A nanobody against an archaeal putative ribosomal RNA large subunit methyltransferase H

The starting design is a 116-residue nanobody that meets its target with all three CDR loops and part of its framework. The target, possibly a single domain, is a putative ribosomal RNA large subunit methyltransferase H from Archaea. All structures and binding effects here are computed, not measured.

Target sequence: MYMGRIIVHLHGRPSDKKMAGLIEDYSSRLKSKVKIEIHNSKLSTEDYISKLPENTILLDEGGEMMSSFEFSKRFEEWVIQTEDTNLAIGPADGFSKGHNHRTISLSPMTFPHELAAVMLIEQLYRSYEISRGSSYHRA

Starting nanobody: QVQLQESGGGLVQAGGSLRLSCAASGNIFSILLMGWYRQAPGKEREFVAGIAGRITDYADSVKGRFTISRDNAKNTVYLQMNSLKPEDTAVYYCAAGAFGDEGAYWGQGTQVTVSS

Co-folded model of the target and the binder:
């Protein structure tokens, strides 16, 4: 029984009601497999990073870029392992340089951090649907 | 609730082959991770093989000899066991991790006996 969870870290509660609603909708579909961990919004970027587990992967537009297909393969790798996987969305002003974390990117474009959270959680849900062979993903 | 039923166990000579099946029923739409474990008499249950979507994993002792596969249309996982050795003798258990559930589901087990 070797199923690690995926923990999505946010800097503060989503303040936009529409973004919060989308995060809740997709995360509820993923409930016990994906956990949302909300950190104090008053933390500096460096303090936020310091509270993250050492192996946390940060979402940053300069990180390793992936298609939905590639992300779904990464998702399956995370699911089969026993260790939890930690993914973090940055604060509104993003992640500063000087950290030692791995980074991934869903897009080369810059997005507001609450929209980036929606995009990440939707891609996790999409990955789940791809893995079970549903028609949700139209490839 | 998910129910797992193994089949395909039996007696086989060393060097032979056997194919195990595990059919899942019940609330199966949430099953993403499936796998096989085995337990020899007097030993701890040990991992054999697992599958999540396109990703497979194997215990070192069975790599190259065993192949796990899944038929999503039949909600069935298979373990093809080739080049069997007496050391592979065990009760083989199917296990499933349902998305949204904290624990794993287990089948009743199927006996595999490899004679020299």

Numbering runs sequentially along each chain, not by an antibody scheme. CDR2 lies along the target helix bearing Phe69, Lys73, Glu76 and Ile80, with binder Arg54 forming a salt bridge to Glu76. CDR1 touches target Met3, Phe75, Val79, Ile80 and Tyr128. In CDR3, Phe99 rests against target Leu30, Lys33, Phe75 and Tyr128, while framework Tyr37 meets the target's N-terminus. Each mutant is made from, and compared with, the best design so far, called the working design. Substitutions are always in the binder.

1. What does Leu33→Asp do in CDR1, where the leucine packs against target Met3 and Ile80? Predicted binding is reduced, and the starting design stays. The mutant has no reliable pose, perhaps because, in this design, the new charge does not make up for the lost hydrophobic contact.

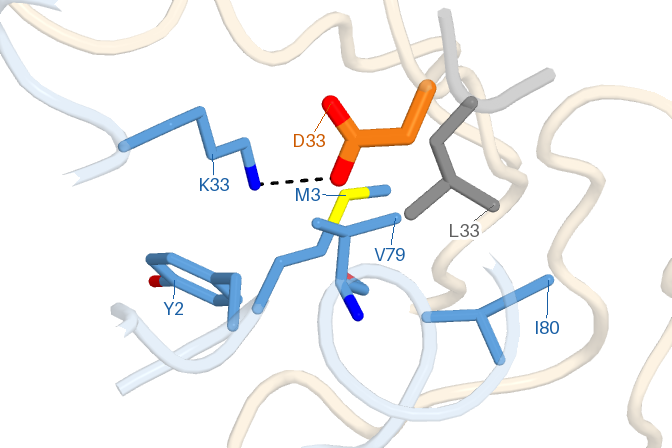
Leu33→Asp near target Tyr2, Met3, Lys33, Val79 and Ile80, with the old side chain gray, the new one orange and target residues blue. Throughout, dashed lines are the polar contacts of just the one model drawn; the description keeps to bonds found in a majority of the models.

2. How does Ser30→Met/Asp57→Lys fare, when CDR1 Ser30 only grazes target Tyr128 and CDR2 Asp57 only grazes target Ile80? Predicted binding is improved, and this becomes the working design. Met30 remains peripheral, but Lys57 packs on Ile80, and binder Arg54 gains a hydrogen bond to the target Phe69 backbone. Lysine's longer reach may help, though neither substitution is tested alone.

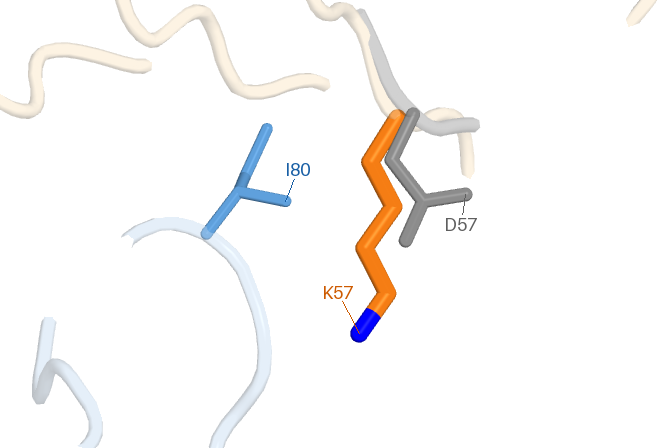
Asp57→Lys beside target Ile80.

3. What follows from Gly53→Asn/Ala104→Leu? CDR2 Gly53 brushes target Glu76 and Ser131, and CDR3 Ala104 packs on target Met1. Predicted binding is greatly reduced, so the pair is dropped. With no dependable pose, the contacts cannot show which substitution is responsible.

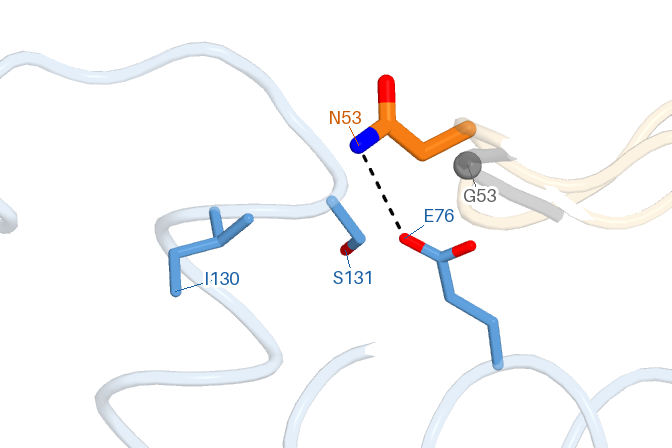
Gly53→Asn near target Glu76, Ile130 and Ser131.

4. What about Ile31→Leu/Arg54→Gly/Asp101→Glu? CDR1 Ile31 has no steady contact and CDR3 Asp101 skims target Ser32, while Arg54 bonds to target Phe69, Ser72 and Glu76 and leans on Lys73. The mutant is set aside, its predicted binding sharply reduced and its pose uncertain. Losing arginine's salt bridge and packing is the likeliest cause, although three residues change together.

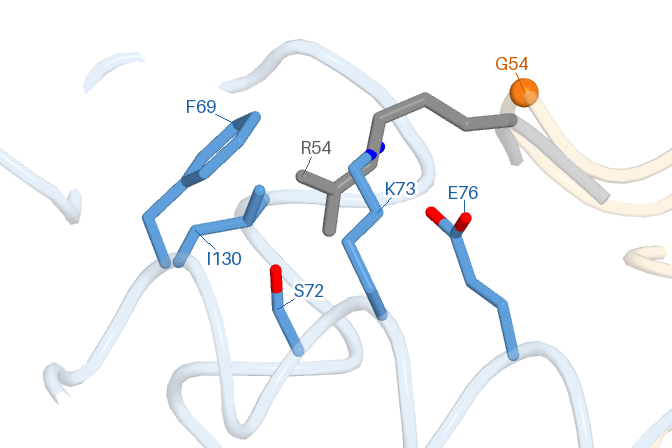
Arg54→Gly near target Phe69, Ser72, Lys73 and Glu76.

5. What happens with Phe29→Asn/Gly53→Arg, where the backbone of CDR1 Phe29 bonds to target Tyr128 and Gly53 lies lightly against target Glu76 and Ser131? Predicted binding is improved, and both are kept. Asn29 merely brushes target Arg132, but Arg53 packs on Ser131 and bonds to Glu76 through its backbone. Binder Ala52 moves from target Ile80 to Glu76, so a better-seated CDR2 may contribute.

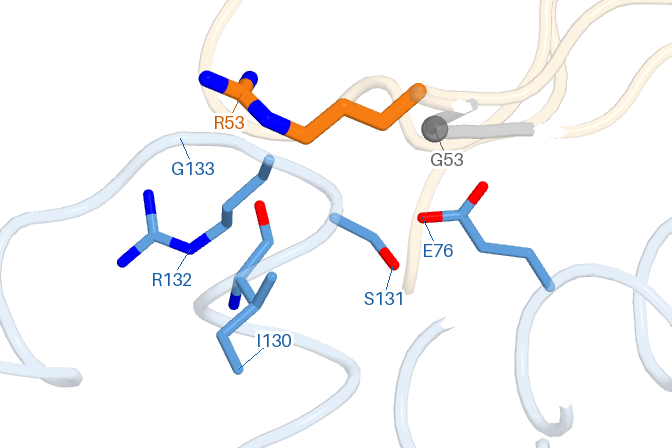
Gly53→Arg near target Glu76, Ser131 and Arg132.

6. How does Asn29→Trp/Ile55→Lys/Lys57→Val compare? Asn29 is marginal, CDR2 Ile55 sits among target Lys73, Glu76, Glu77 and Ile80, and Lys57 also rests on Ile80. Predicted binding is strongly reduced, and none is retained. No trustworthy pose emerges. A long, charged residue may fit poorly at 55, but its effect cannot be separated from the others.

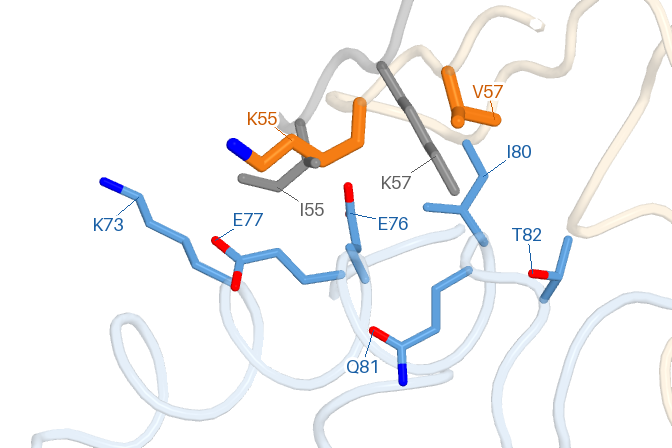
Ile55→Lys/Lys57→Val near target Lys73, Glu76, Glu77 and Ile80.

7. What does Ile31→Tyr/Tyr105→Leu change, given that Ile31 has no lasting contact and CDR3 Tyr105 just reaches target Met1? Predicted binding is reduced, and the working design stands. Neither new residue holds a contact, yet binder Tyr37 loses its packing on target Tyr2, and binder Ala96 its backbone bond to Met1. The effect is probably indirect, through loop shape.

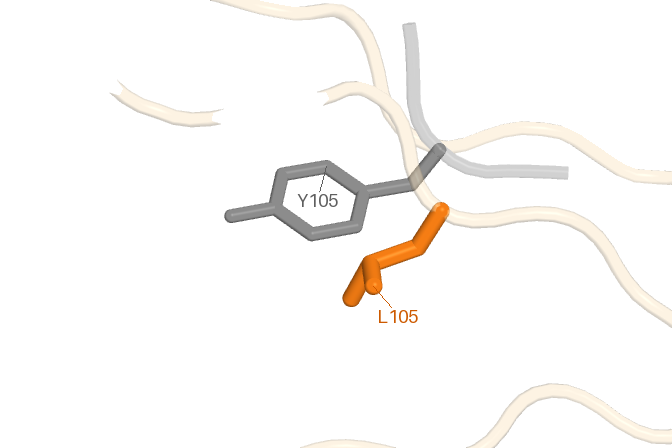
Tyr105→Leu, with no target residue close enough to draw.

8. What comes of Lys57→Val/Phe99→Thr, with Lys57 on target Ile80 and Phe99 on target Leu30, Lys33 and Tyr128? Predicted binding is reduced by a wide margin, and the pair is discarded. The pose shifts. Val57 still packs on Ile80 and adds target Glu77, but Thr99 only skims target Tyr128 and Arg132. Threonine may be too small and polar for the patch that phenylalanine covered.

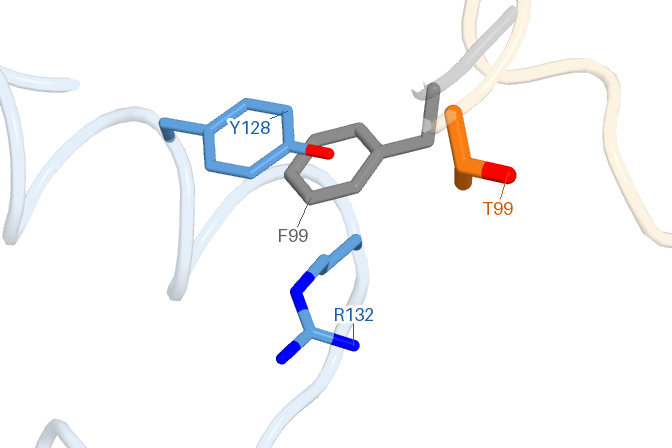
Phe99→Thr near target Tyr128 and Arg132, with the old binder laid onto the new pose.

9. What is the effect of Met34→Val/Lys57→Tyr/Ala96→Leu? CDR1 Met34 grazes target Met1, Lys57 packs on target Ile80, and CDR3 Ala96 shares a backbone hydrogen bond with Met1. The working design stays, as predicted binding is greatly reduced. The pose is unreliable. Positions 34 and 96 usually face a nanobody's core, so resizing them might disturb the loops.

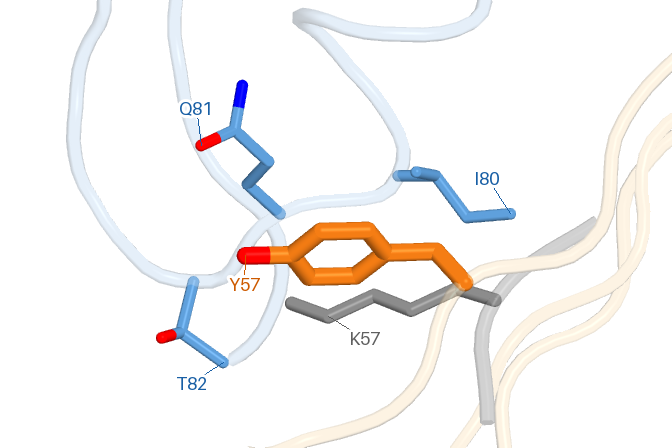
Lys57→Tyr near target Ile80, Gln81 and Thr82.

10. How does Leu33→Ile/Arg53→Phe perform? Leu33 now touches target Met1, Met3, Val79 and Ile80, while Arg53 meets target Glu76 and Ser131. Predicted binding is reduced, and neither is kept. Phe53 preserves arginine's contacts and adds target Arg132, but Ile33 loses Val79 and Ile80, and binder Tyr37 and Trp106 leave target Tyr2. Isoleucine's different branching may be the cost.

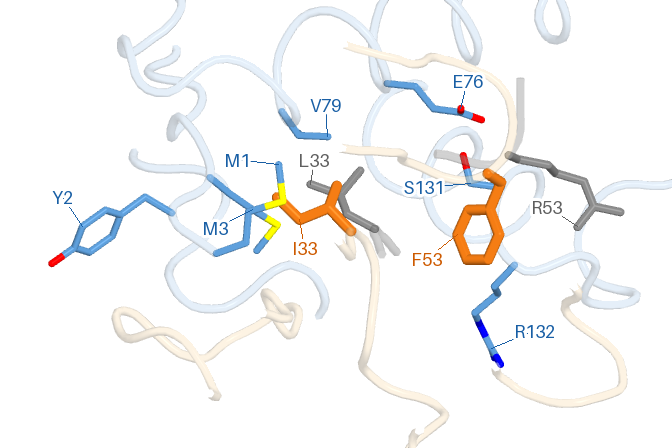
Leu33→Ile/Arg53→Phe near target Met1, Met3, Glu76, Val79, Ser131 and Arg132.

11. What results from Ile55→Val/Phe99→Ile, where Ile55 lies on target Lys73, Glu76, Glu77 and Ile80, and Phe99 on target Leu30, Lys33 and Tyr128? Predicted binding is improved, and the pair is carried forward. Both smaller residues keep those partners, suggesting that compact hydrophobic side chains suffice. The binder Asp101 backbone gains a bond to target Lys33 while Arg54 loses some contacts, so the contacts do not fully explain the gain.

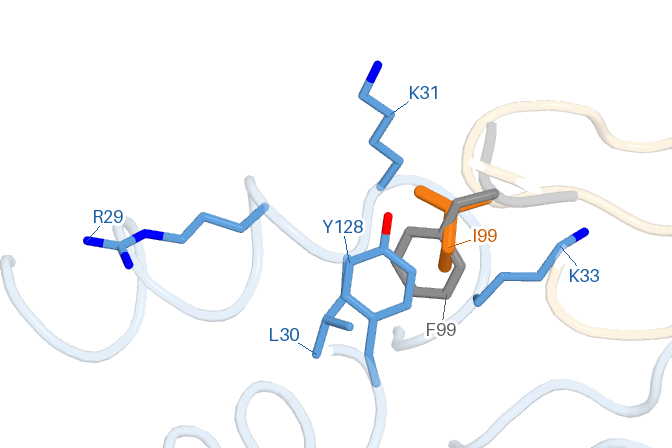
Phe99→Ile near target Leu30, Lys31, Lys33 and Tyr128.

12. What does Asn29→Pro/Gly50→Phe do, when Asn29 brushes target Arg132 and CDR2 Gly50 brushes target Met1 and Ile80? Predicted binding is sharply reduced, so both are dropped. Pro29 stays marginal. Phe50 packs on Met1 and Ile80, but framework Tyr37 loses target Tyr2 and framework Phe47 loses Met1. The ring may crowd the target's N-terminus, or proline may strain CDR1.

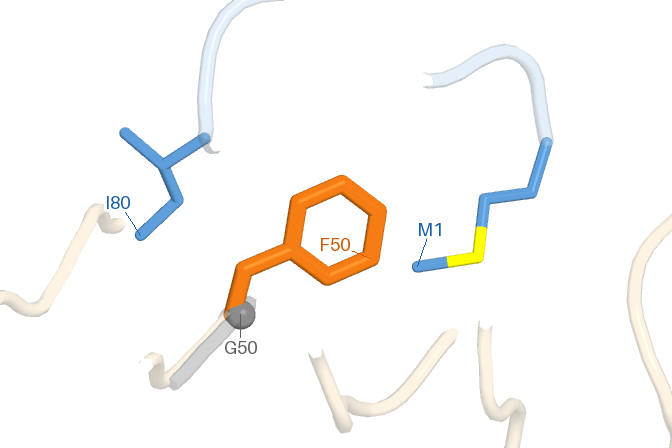
Gly50→Phe beside target Met1 and Ile80.

13. And Val55→Tyr/Tyr105→Met? Val55 nestles among target Lys73, Glu76, Glu77 and Ile80, and Tyr105 is at the edge of target Met1. Predicted binding is heavily reduced, leaving the working design in place. No clear pose forms. Tyrosine may be too bulky at 55, though Tyr105 was also replaced in an earlier mutant with reduced predicted binding.

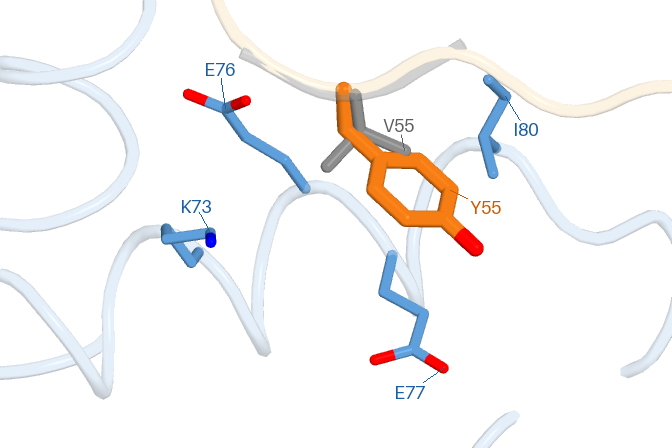
Val55→Tyr near target Lys73, Glu76, Glu77 and Ile80.

14. How does Asn29→Ser/Leu32→Ile/Ala98→Gly turn out? Asn29 skims target Arg132, CDR1 Leu32 packs on target Met3 and Tyr128, and CDR3 Ala98 grazes target Met3 and Lys33. Predicted binding is improved, and all three join the working design. Ile32 adds target Phe75, Ser131 and Arg132, while Gly98 remains in light contact. The backbones of binder Ser29 and Met30 bond to Arg132 and Tyr128, respectively. A closer CDR1 fit is the likely shared benefit.

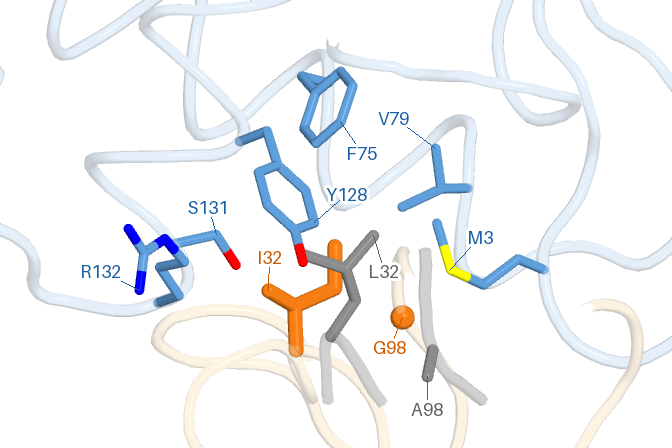
Leu32→Ile/Ala98→Gly near target Met3, Phe75, Tyr128, Ser131 and Arg132.

15. What happens with Ala52→Tyr/Thr56→Tyr/Gly98→Gln? In CDR2, Ala52 packs on target Glu76 and Thr56 brushes target Ile80, while Gly98 skims target Met3, Lys33 and Tyr128. Predicted binding is greatly reduced, and the set is discarded. The pose cannot be trusted. All three side chains grow, so crowding is plausible.

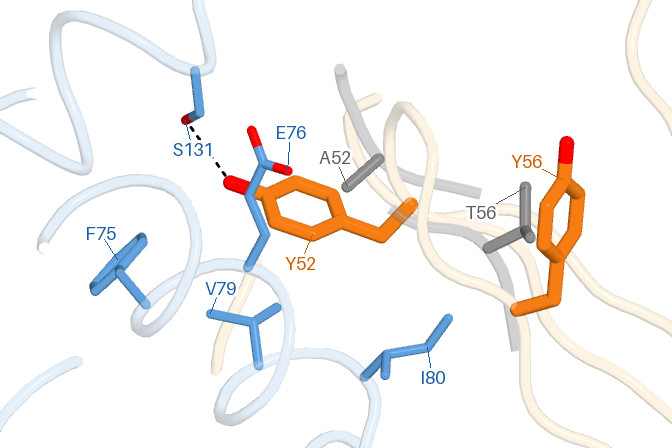
Ala52→Tyr/Thr56→Tyr near target Phe75, Glu76, Val79 and Ile80.

16. What about Ser29→Asp/Arg53→Ser, where the Ser29 backbone bonds to target Arg132 and Arg53 contacts target Glu76 and Ser131? Predicted binding is essentially unchanged, so the working design stays. Asp29 only grazes Arg132. Ser53 gives up Ser131 but keeps the backbone bond to Glu76 and adds a side-chain one, which may offset the losses.

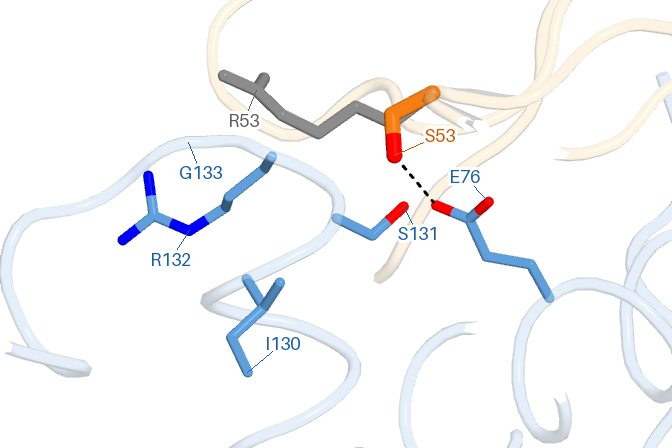
Arg53→Ser near target Glu76, Ser131 and Arg132.

17. What does Leu33→Asp do in the present working design, where the leucine packs on target Met3, Val79 and Ile80? Predicted binding is improved, and the substitution is kept. Asp33 forms a salt bridge with target Lys33, hydrogen-bonds to target Tyr2 and packs on Tyr2 and Val79. Framework Phe47 gains target Met3 and Thr82, although binder Ser29 and Met30 lose some contacts. This same substitution reduced predicted binding in the starting design, so the intervening changes probably position the aspartate to find polar partners.

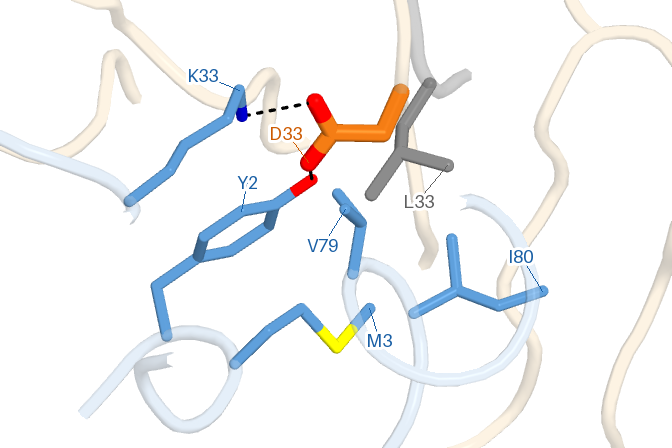
Leu33→Asp near target Tyr2, Met3, Lys33, Val79 and Ile80.

That mutant is the best design overall, with a confidently modelled interface and predicted binding greatly improved over the start. It carries Phe29→Ser/Ser30→Met/Leu32→Ile/Leu33→Asp/Gly53→Arg/Ile55→Val/Asp57→Lys/Ala98→Gly/Phe99→Ile.

Final nanobody: QVQLQESGGGLVQAGGSLRLSCAASGNISMIIDMGWYRQAPGKEREFVAGIARRVTKYADSVKGRFTISRDNAKNTVYLQMNSLKPEDTAVYYCAAGGIGDEGAYWGQGTQVTVSS

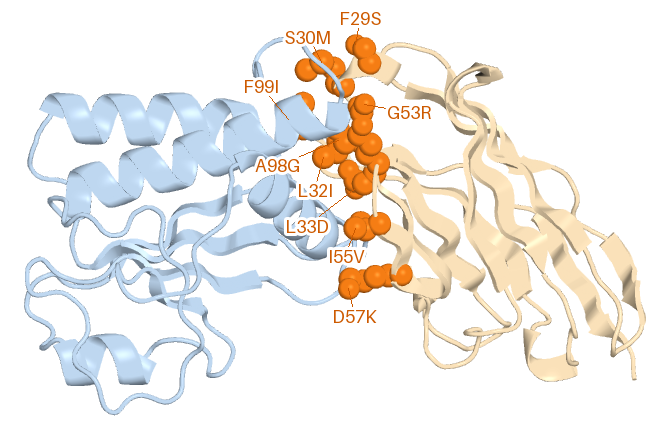
The final complex, with the target pale blue, the binder pale orange and side chains that differ from the start as orange spheres.

What does this target want from a binder? Along the target helix from Phe69 to Ile80, the predictions favor arginine at binder position 54 to pair with Glu76, a compact hydrophobic residue at 55 and lysine at 57 against Ile80. Position 53 is more permissive, bonding to Glu76 through its backbone as arginine or serine. Around target Tyr128, they favor isoleucines at 32 and 99, with the backbone of binder residues 98 and 99 bonding to the target's Lys31–Lys33 stretch. Aspartate at binder 33 pairs with target Lys33, but is favored only in the remodelled design. Binder Tyr37, Phe47 and Trp106 hold the target's N-terminus.

The predictions disfavor mutants that remove Arg54, put a small polar residue at 99, add bulk at 50, 52 or 55, or replace Tyr105. Each warning comes from combined substitutions, so none is pinned on a single residue.